# Fitting a nanobody to a strand edge of Annandia thioredoxin

This site on Annandia thioredoxin posed a mixed chemical problem: a strand offering backbone hydrogen bonds, with aromatic and aliphatic side chains beside it and lysines all around. A nanobody had to accommodate polar backbone, greasy surface and positive charge within a small area. All structures and outcomes here came from computation, and none was measured at the bench.

Target sequence: MSKKNKNIINVENDNIDIILKKSNKLILLDFWASWCNPCKIQLSIIEEIYIEYYKKIEIYKINIDYNKNTVLKYNIKSIPTIFFFKCKKLLYKTNGIKNKKDLCNLINKFSEF

Starting nanobody: QVQLQESGGGLVQAGGSLRLSCAASGRTLSDYSMGWFRQAPGKEREFVAAISRSGGSTYDADSVKGRFAISRDNAKNTVYLQMNSLKPEDTAVYYCAALRHDGLATVPQFYDYWGQGTQVTVSS

Modelled complex:
């Protein structure tokens, strides 16, 4: 079985708002940084989820060092942080590592909206 | 399992302040993220603010940002909504809600337990 982690887009230059405007799908945002070891654990979980859920959800990685205006706009105070958006509306935010079971439950719940 | 009761609503002049309280019984709130929602007549329930189980993270709706502040006191098993600079469009029934998760949800369907609501009326 192959993993498709290269299909998860790193967003740079504060471009996430453009992406949010164009999409009607459920969007997961993963706020991270290269110096953040817990973020690597979260990324591994998100990659497993994406293999299973890529038809239902768009996933984007937001490196906080290259998206400083986005960090200010959403008041990101810790990483990893996960946001769920749909139709430009924030549905859910959470801080710290979230396991696969919890994230999949959230994806399934929000897919009904 | 947890029962929620809002209080502190009433009639207030535009520009005034109110502090809403949400007291819990049956279970400690320390296991719950909490939210405030409001509903004006003929409209759907609208997100106002949410707070994490510990109180370390909050999120406010754009319409109330800078004017309302959610807080909690887990020792008193109570959640608060400080409402400043009130406007007539803030008139609604305000509900507190509890979610047994660590995250902050903005969607009413996510919340497991709800209070009965308290009326806030802001006159011009």
């Amino acid at each position: 079985m192959s993993k498709k982690n290269k299909n998860i887009i790193n967003v740079e230059n504060d471009n996430i708002d453009i992406i949010l405007k164009k999409s009607n799908k459920l969007i997961l945002l993963d706020f991270w940084a290269s110096w953040c070891n817990p973020c690597k654990i979260q990324l591994s979980i998100i990659e497993e989820i994406y293999i299973e859920y890529y038809k239902k959800i768009e996933i984007y990685k937001i490196n906080i060092d290259y998206n400083k205006n986005t960090v200010l706009k959403y008041n990101i105070k810790s990483i990893p942080t996960i946001f769920f958006f749909k139709c430009k509306k924030l549905l859910y935010k959470t801080n710290g590592i979230k396991n696969k079971k919890d994230l999949c439950n959230l994806i399934n719940k929000f897919s009904e909206f | 399992q947890v029962q929620l009761q809002e209080s502190g609503g009433g009639l207030v002049q535009a520009g005034g302040s109110l502090r809403l309280s949400c007291a819990a019984s049956g279970r400690t709130l320390s296991d719950y993220s909490m939210g405030w929602f409001r509903q004006a007549p003929g409209k759907e329930r609208e997100f106002v603010a949410a707070i994490s189980r510990s109180g370390g993270s909050t999120y406010d709706a754009d319409s109330v940002k800078g004017r309302f502040a959610i807080s909690r006191d887990n020792a008193k098993n109570t959640v608060y909504l400080q409402m400043n600079s009130l406007k007539p469009e803030d008139t609604a029934v305000y509900y507190c809600a509890a979610l047994r998760h660590d995250g902050l949800a903005t969607v009413p369907q996510f919340y497991d337990y709800w209070g009965q609501g308290t009326q806030v009326t802001v006159s011009s």

Numbering is sequential along each chain, with no antibody scheme applied. At the start, the binder's CDR3 ran along the target's Leu90 to Lys93 strand and reached a neighbouring helix, while CDR2 contributed Tyr59. Every substitution was in the binder, and each round was compared with the parent, the best design up to that point.

## Round 1

Carrying Gly103 to Phe and Phe110 to Val, both in CDR3, the binder was predicted to bind far worse. In the parent, Gly103 made a backbone hydrogen bond to target Tyr92, and the binder's Phe110 lay against target Tyr92, Leu106, Lys109 and Phe110. The variant could not be placed reliably; added bulk at 103 or lost bulk at 110 could have been responsible.

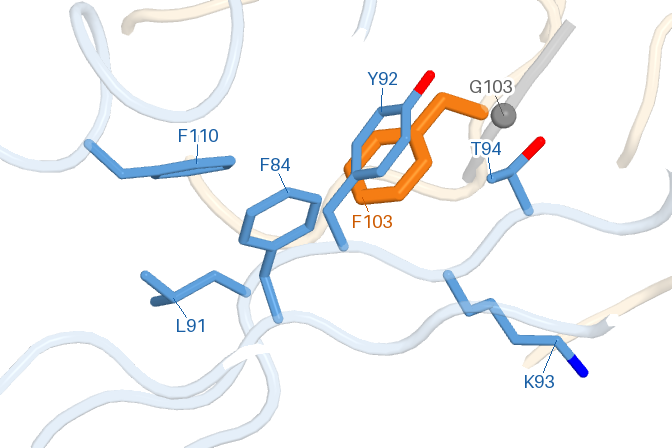
Gly103 to Phe overlaid on the parent's pose near target Tyr92, Lys93 and Thr94, with the old side chain gray, the new one orange and target residues blue. Here and below, any dashes link polar atoms that lie close in one sampled model; the text goes by what most predictions agree on, which may be fewer bonds.

## Round 2

Gly103 to Tyr with Phe110 to Trp made the modelled hold on the target much looser. Position 110 stayed aromatic, yet no dependable binding mode emerged. The ring at 103, common to both rounds, was a suspect but had not been tested alone.

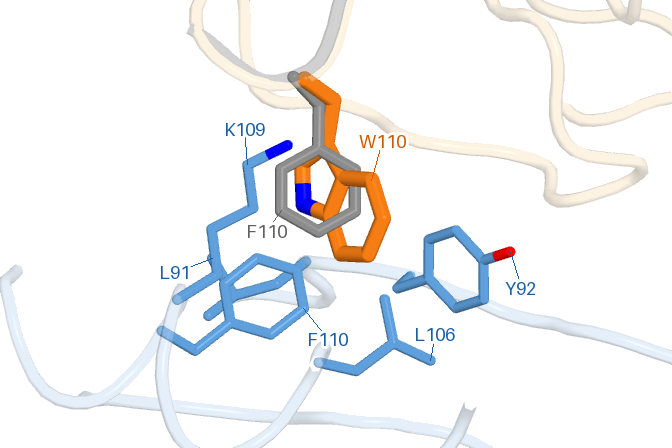
Phe110 to Trp overlaid on the parent's pose near target Tyr92, Leu106, Lys109 and Phe110.

## Round 3

With Ala105 to Trp and Phe110 to Glu in place, predicted engagement was far poorer, and the pose was uncertain. The binder's Ala105 had rested on target Tyr92, where an indole may not have fitted. Glutamate also brought charge to a largely hydrophobic patch, despite target Lys109 nearby.

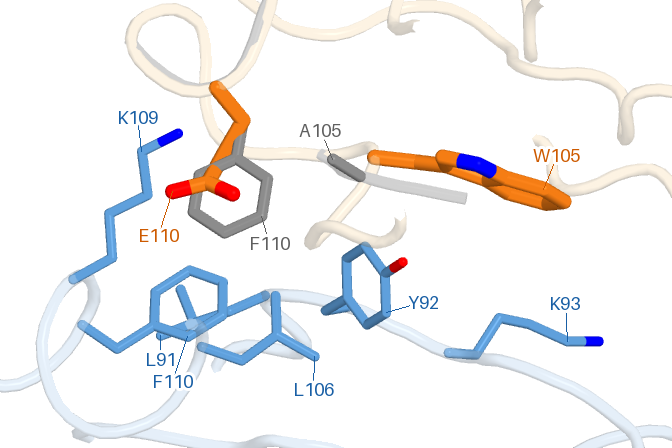
Phe110 to Glu and Ala105 to Trp overlaid on the parent's pose near target Leu91, Tyr92 and Lys109.

## Round 4

His101 to Phe with Phe110 to Met helped predicted binding, and this variant became the parent. The binder's His101 had only grazed target Tyr92, whereas Phe101 packed against target Tyr92, Lys98, Asp102 and Leu106. Met110 kept contact with target Lys109 and Phe110.

The binder's Asp102 traded its salt bridge to target Lys98 for backbone hydrogen bonds to Tyr92 and Lys98, while Gly103 lost its hydrogen bond and Ala105 its packing. Nonpolar coverage of the target's Tyr92 and Leu106 seemed to have shifted toward position 101, though neither substitution could be credited separately.

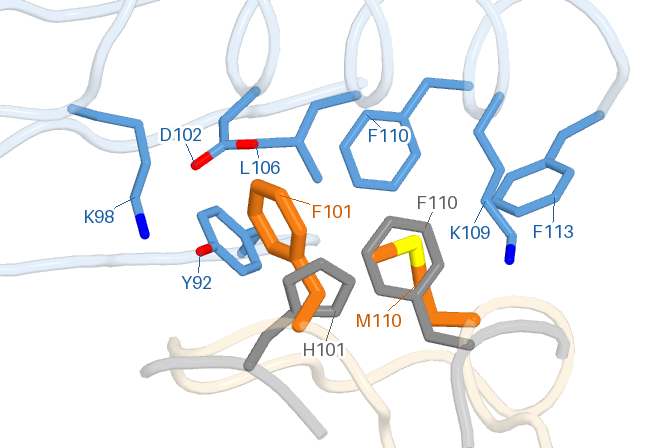
Phe110 to Met and His101 to Phe beside target Tyr92, Lys98, Leu106, Lys109 and Phe110.

## Round 5

Carrying Phe101 to Ile and Gly103 to Lys, the binder was expected to bind far worse and had no trustworthy placement. Isoleucine removed the newly packed ring. Lysine put a long cation where glycine had just skimmed target Tyr92, Lys93 and Thr94. Either could have been disruptive.

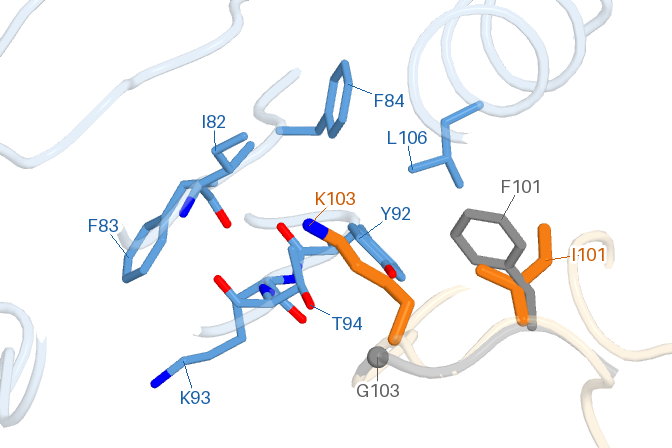
Phe101 to Ile and Gly103 to Lys overlaid on the parent's pose near target Tyr92, Lys93 and Thr94.

## Round 6

Gly103 to Arg with Asp112 to Glu loosened the computed hold greatly, leaving the complex poorly defined. The binder's Asp112 had made no persistent target contact, which made arginine beside the strand the likelier cause, although the pair did not prove it.

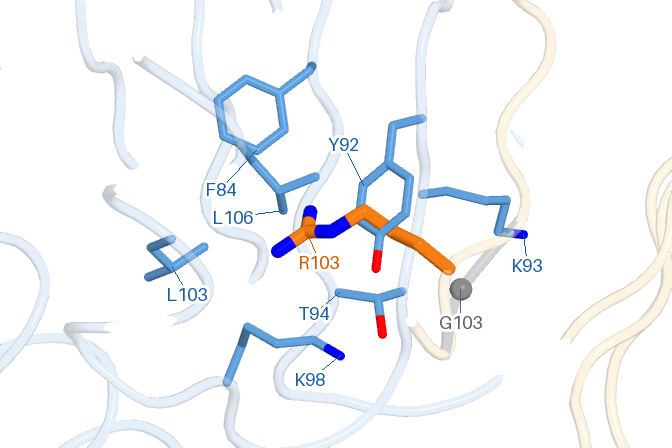
Gly103 to Arg overlaid on the parent's pose near target Tyr92, Thr94 and Lys98.

## Round 7

With only Gly103 to Gln in place, the target was predicted to be engaged far less well. This isolated position 103: even a neutral, flexible side chain left no credible pose. Glycine's light contacts probably understated its role, since the loop may have needed its small size or unusual backbone angles.

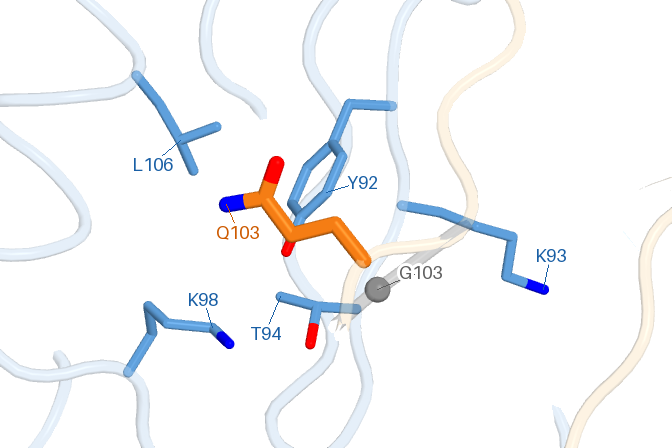
Gly103 to Gln overlaid on the parent's pose near target Tyr92, Lys93 and Thr94.

## Round 8

Ser57 to Asp, in CDR2, helped modelled binding and was carried forward. Serine had hydrogen-bonded to target Asn95. Aspartate kept that bond, packed against target Lys93 and formed a salt bridge with it. The short carboxylate apparently complemented the lysine without sacrificing the existing polar contact.

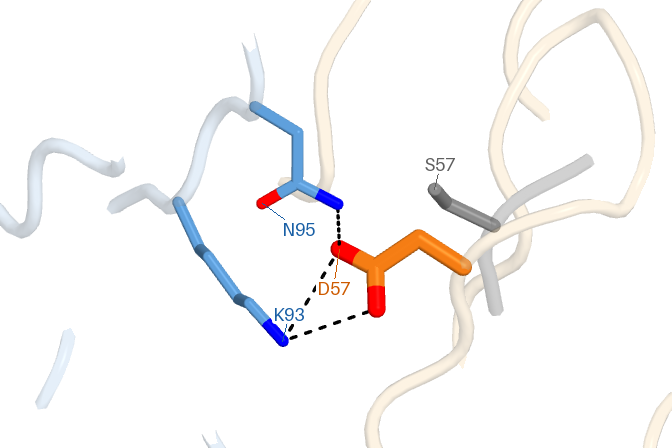
Ser57 to Asp beside target Lys93 and Asn95.

## Round 9

Carrying Ser52 to Asn and Leu104 to Met, the binder was predicted to bind like the parent, which was retained. CDR2 position 52 had no lasting target contact in either form. Met104 reproduced leucine's packing against target Lys93 and its main-chain hydrogen bond, as might be expected of a similarly sized hydrophobe.

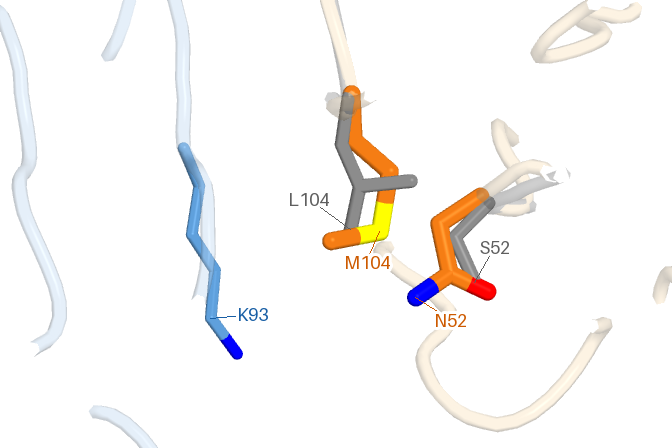
Leu104 to Met and Ser52 to Asn, with target Lys93.

## Round 10

Ala105 to Trp with Thr106 to Met left the predicted hold much looser and the binding mode unresolved. The binder's Thr106 had hydrogen-bonded to the backbone of target Leu90 and Leu91, and methionine lacked its hydroxyl. Tryptophan might also have crowded target Leu91 and Tyr92, which alanine had only brushed.

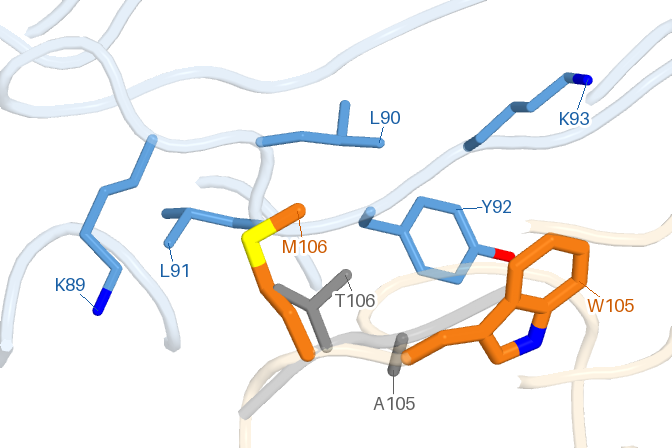
Thr106 to Met and Ala105 to Trp overlaid on the parent's pose near target Leu90, Leu91 and Tyr92.

## Round 11

With Leu104 to Tyr and Val107 to Leu in place, computed engagement was far worse. Tyr104 kept the contacts with target Lys93 and added Leu90, while Leu107 extended from target Phe113 to Leu91 and Phe110. The binder's Asp102 gained a backbone hydrogen bond to target Thr94, but Phe101 lost target Lys98, Asp102 and Leu106. These contacts did not readily explain so large a drop.

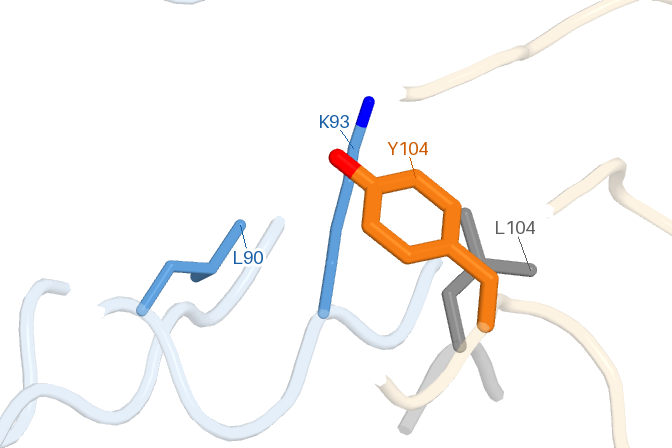
Leu104 to Tyr beside target Leu90 and Lys93.

## Round 12

Leu104 to Met alone was neutral for predicted binding and was not kept. Its packing and backbone pairing with target Lys93 were unchanged. Elsewhere, the binder's Asp57 lost its salt bridge and Met110 its contact with target Tyr92, at no evident overall cost.

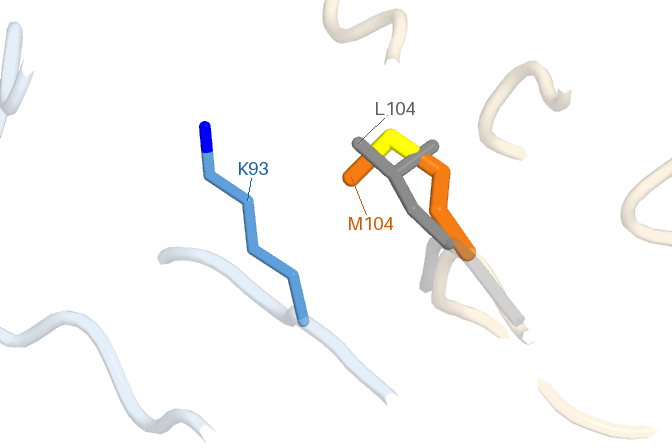
Leu104 to Met beside target Lys93.

## Round 13

Carrying Gly103 to Trp, the binder was predicted to bind far worse, with no convincing pose. An indole might have offered packing against target Tyr92, but it fared like glutamine, suggesting that the obstacle was room or backbone geometry more than polarity.

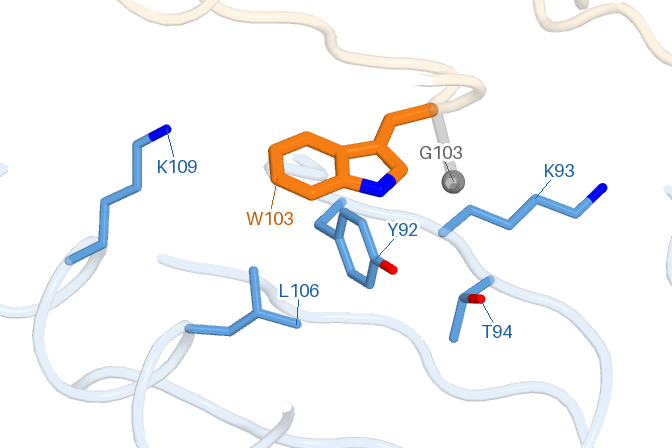
Gly103 to Trp near target Tyr92, Thr94 and Leu106.

## Round 14

Ser52 to Asn with Leu99 to Gly tightened the modelled hold, giving a new parent. Neither position contacted the target consistently, before or after. The binder's Asp102 gained a backbone hydrogen bond to target Thr94, and Phe101 lost target Lys98, Asp102 and Leu106. The same shifts had accompanied the decline in round 11, so they could not explain the gain alone. Glycine may have relaxed the base of CDR3, but it was not tested separately.

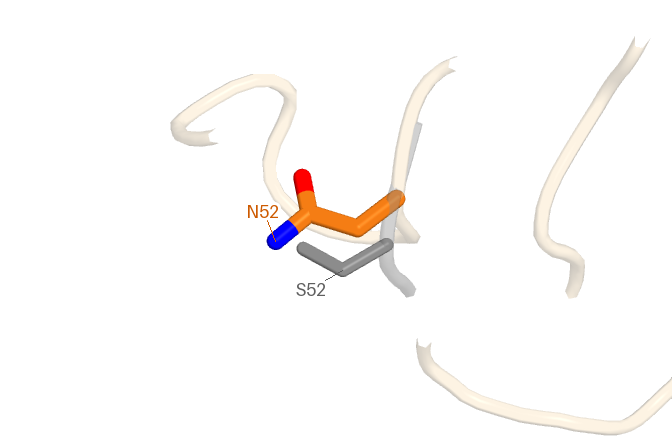
Ser52 to Asn, with no target residue close enough to be drawn.

## Round 15

With Phe101 to Arg and Thr106 to Asp in place, predicted engagement was much weaker and the placement unreliable. Arginine replaced the ring lying on target Tyr92 with a cation. Aspartate lacked threonine's hydroxyl and methyl, suited respectively to the backbone and side chain of target Leu90. Either change could account for the result.

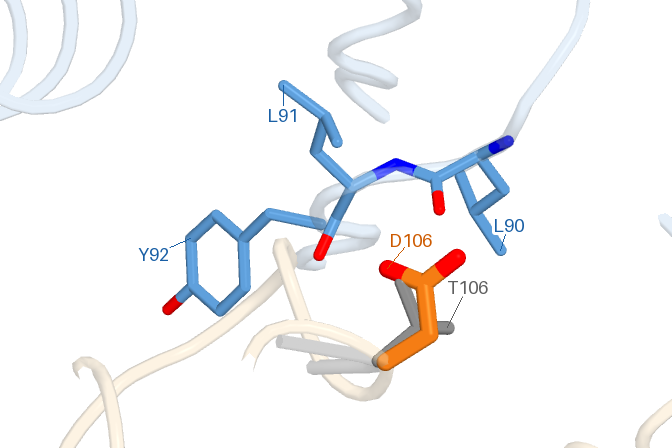
Thr106 to Asp overlaid on the parent's pose near target Leu90, Leu91 and Tyr92.

## Round 16

The reversion Asp57 to Ser hurt computed binding. The salt bridge to target Lys93 gave way to a glancing contact. Mirroring round 8 on a later parent, this supported the value of the carboxylate.

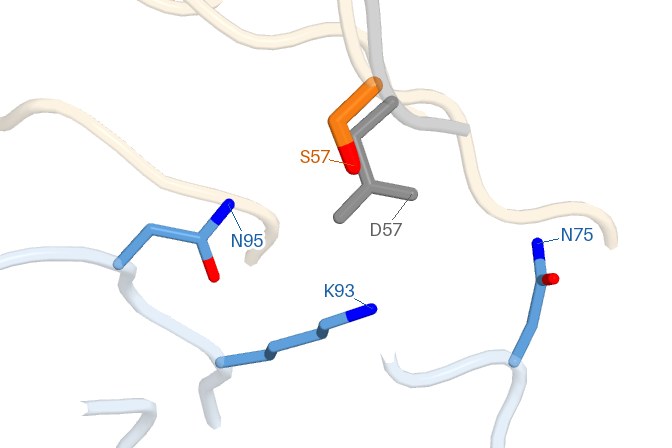
Asp57 to Ser near target Asn75, Lys93 and Asn95.

## Round 17

Carrying Tyr59 to Val and Leu104 to Met, the binder was predicted to bind better and became the parent. Tyr59 had packed against target Leu90; valine contacted both Leu90 and Lys93, and the binder's Asp57 gained a salt bridge to target Lys77. Met104 preserved leucine's contacts. The smaller valine may have let CDR2 settle closer, although Met104's earlier neutrality did not exclude a contribution here.

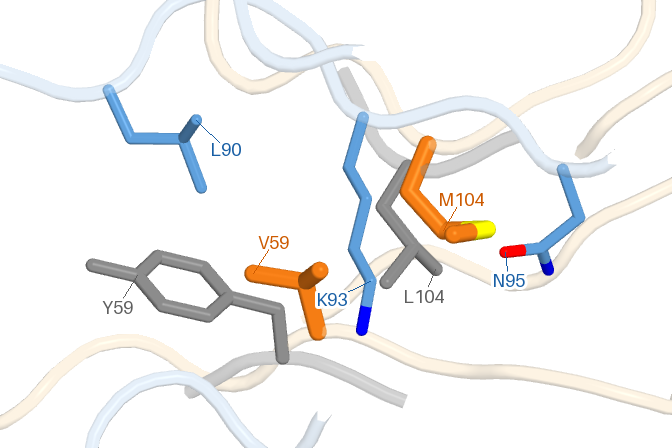
Leu104 to Met and Tyr59 to Val beside target Leu90, Lys93 and Asn95.

## Round 18

Ala105 to Gln with Thr106 to His made the expected hold far looser, and no pose could be trusted. Both enlarged residues close to the target's Leu90 to Tyr92 stretch. Histidine can donate hydrogen bonds, but probably not with threonine's compact geometry.

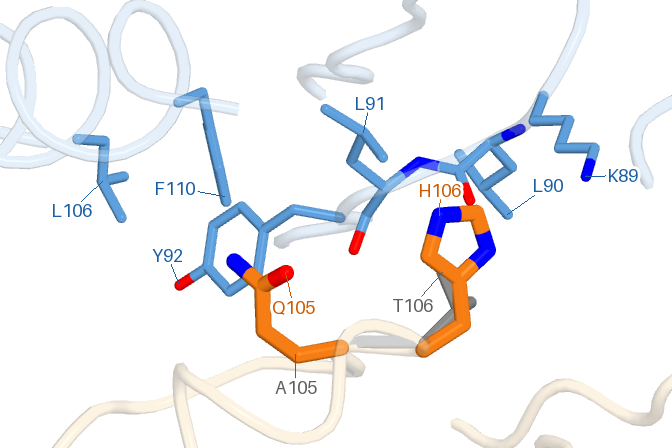
Thr106 to His and Ala105 to Gln overlaid on the parent's pose near target Leu90, Leu91 and Tyr92.

## Round 19

With Asp102 to Trp and Gly103 to Ala in place, predicted engagement was far worse. Ala103 did pack against target Tyr92 and Thr94, but Trp102 lost aspartate's backbone hydrogen bonds to those residues, and the binder's Met110 lost target Leu106. Even a methyl may have displaced the loop, though tryptophan could equally have done so.

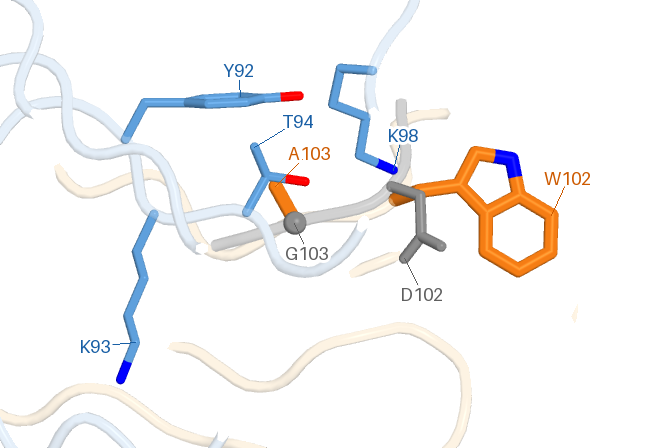
Asp102 to Trp and Gly103 to Ala near target Tyr92, Thr94 and Lys98.

## The final design and the target's preferences

The best design came from round 17 and was predicted to bind far better than the start, with a confidently modelled interface. It carried Ser52 to Asn, Ser57 to Asp, Tyr59 to Val, Leu99 to Gly, His101 to Phe, Leu104 to Met and Phe110 to Met.

Final nanobody: QVQLQESGGGLVQAGGSLRLSCAASGRTLSDYSMGWFRQAPGKEREFVAAINRSGGDTVDADSVKGRFAISRDNAKNTVYLQMNSLKPEDTAVYYCAAGRFDGMATVPQMYDYWGQGTQVTVSS

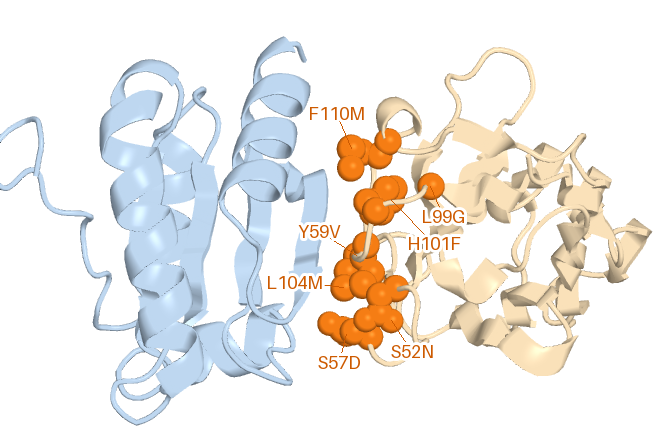
The final complex, with the target pale blue, the binder pale orange and side chains differing from the start as orange spheres.

The predictions favored a CDR3 that hydrogen-bonded along the target's Leu90 to Thr94 strand through Asp102, Leu or Met at 104, and Thr106. Around it they favored nonpolar packing: binder Phe101 on target Tyr92, Met110 against target Tyr92 and the helix, and Val107 on target Phe113, which Gln109 also contacted. In CDR2 they favored Asp57 facing target Lys77, Lys93 and Asn95, with compact Val59 against target Leu90 and Lys93.

Above all, the predictions argued against replacing the binder's Gly103. Enlarging Ala105, replacing Thr106 or Phe101, and combining Tyr104 with Leu107 also fared badly, though only paired substitutions tested these. The favored binder kept small residues close to the strand, hydrophobes beside it and an acid within reach of the lysines.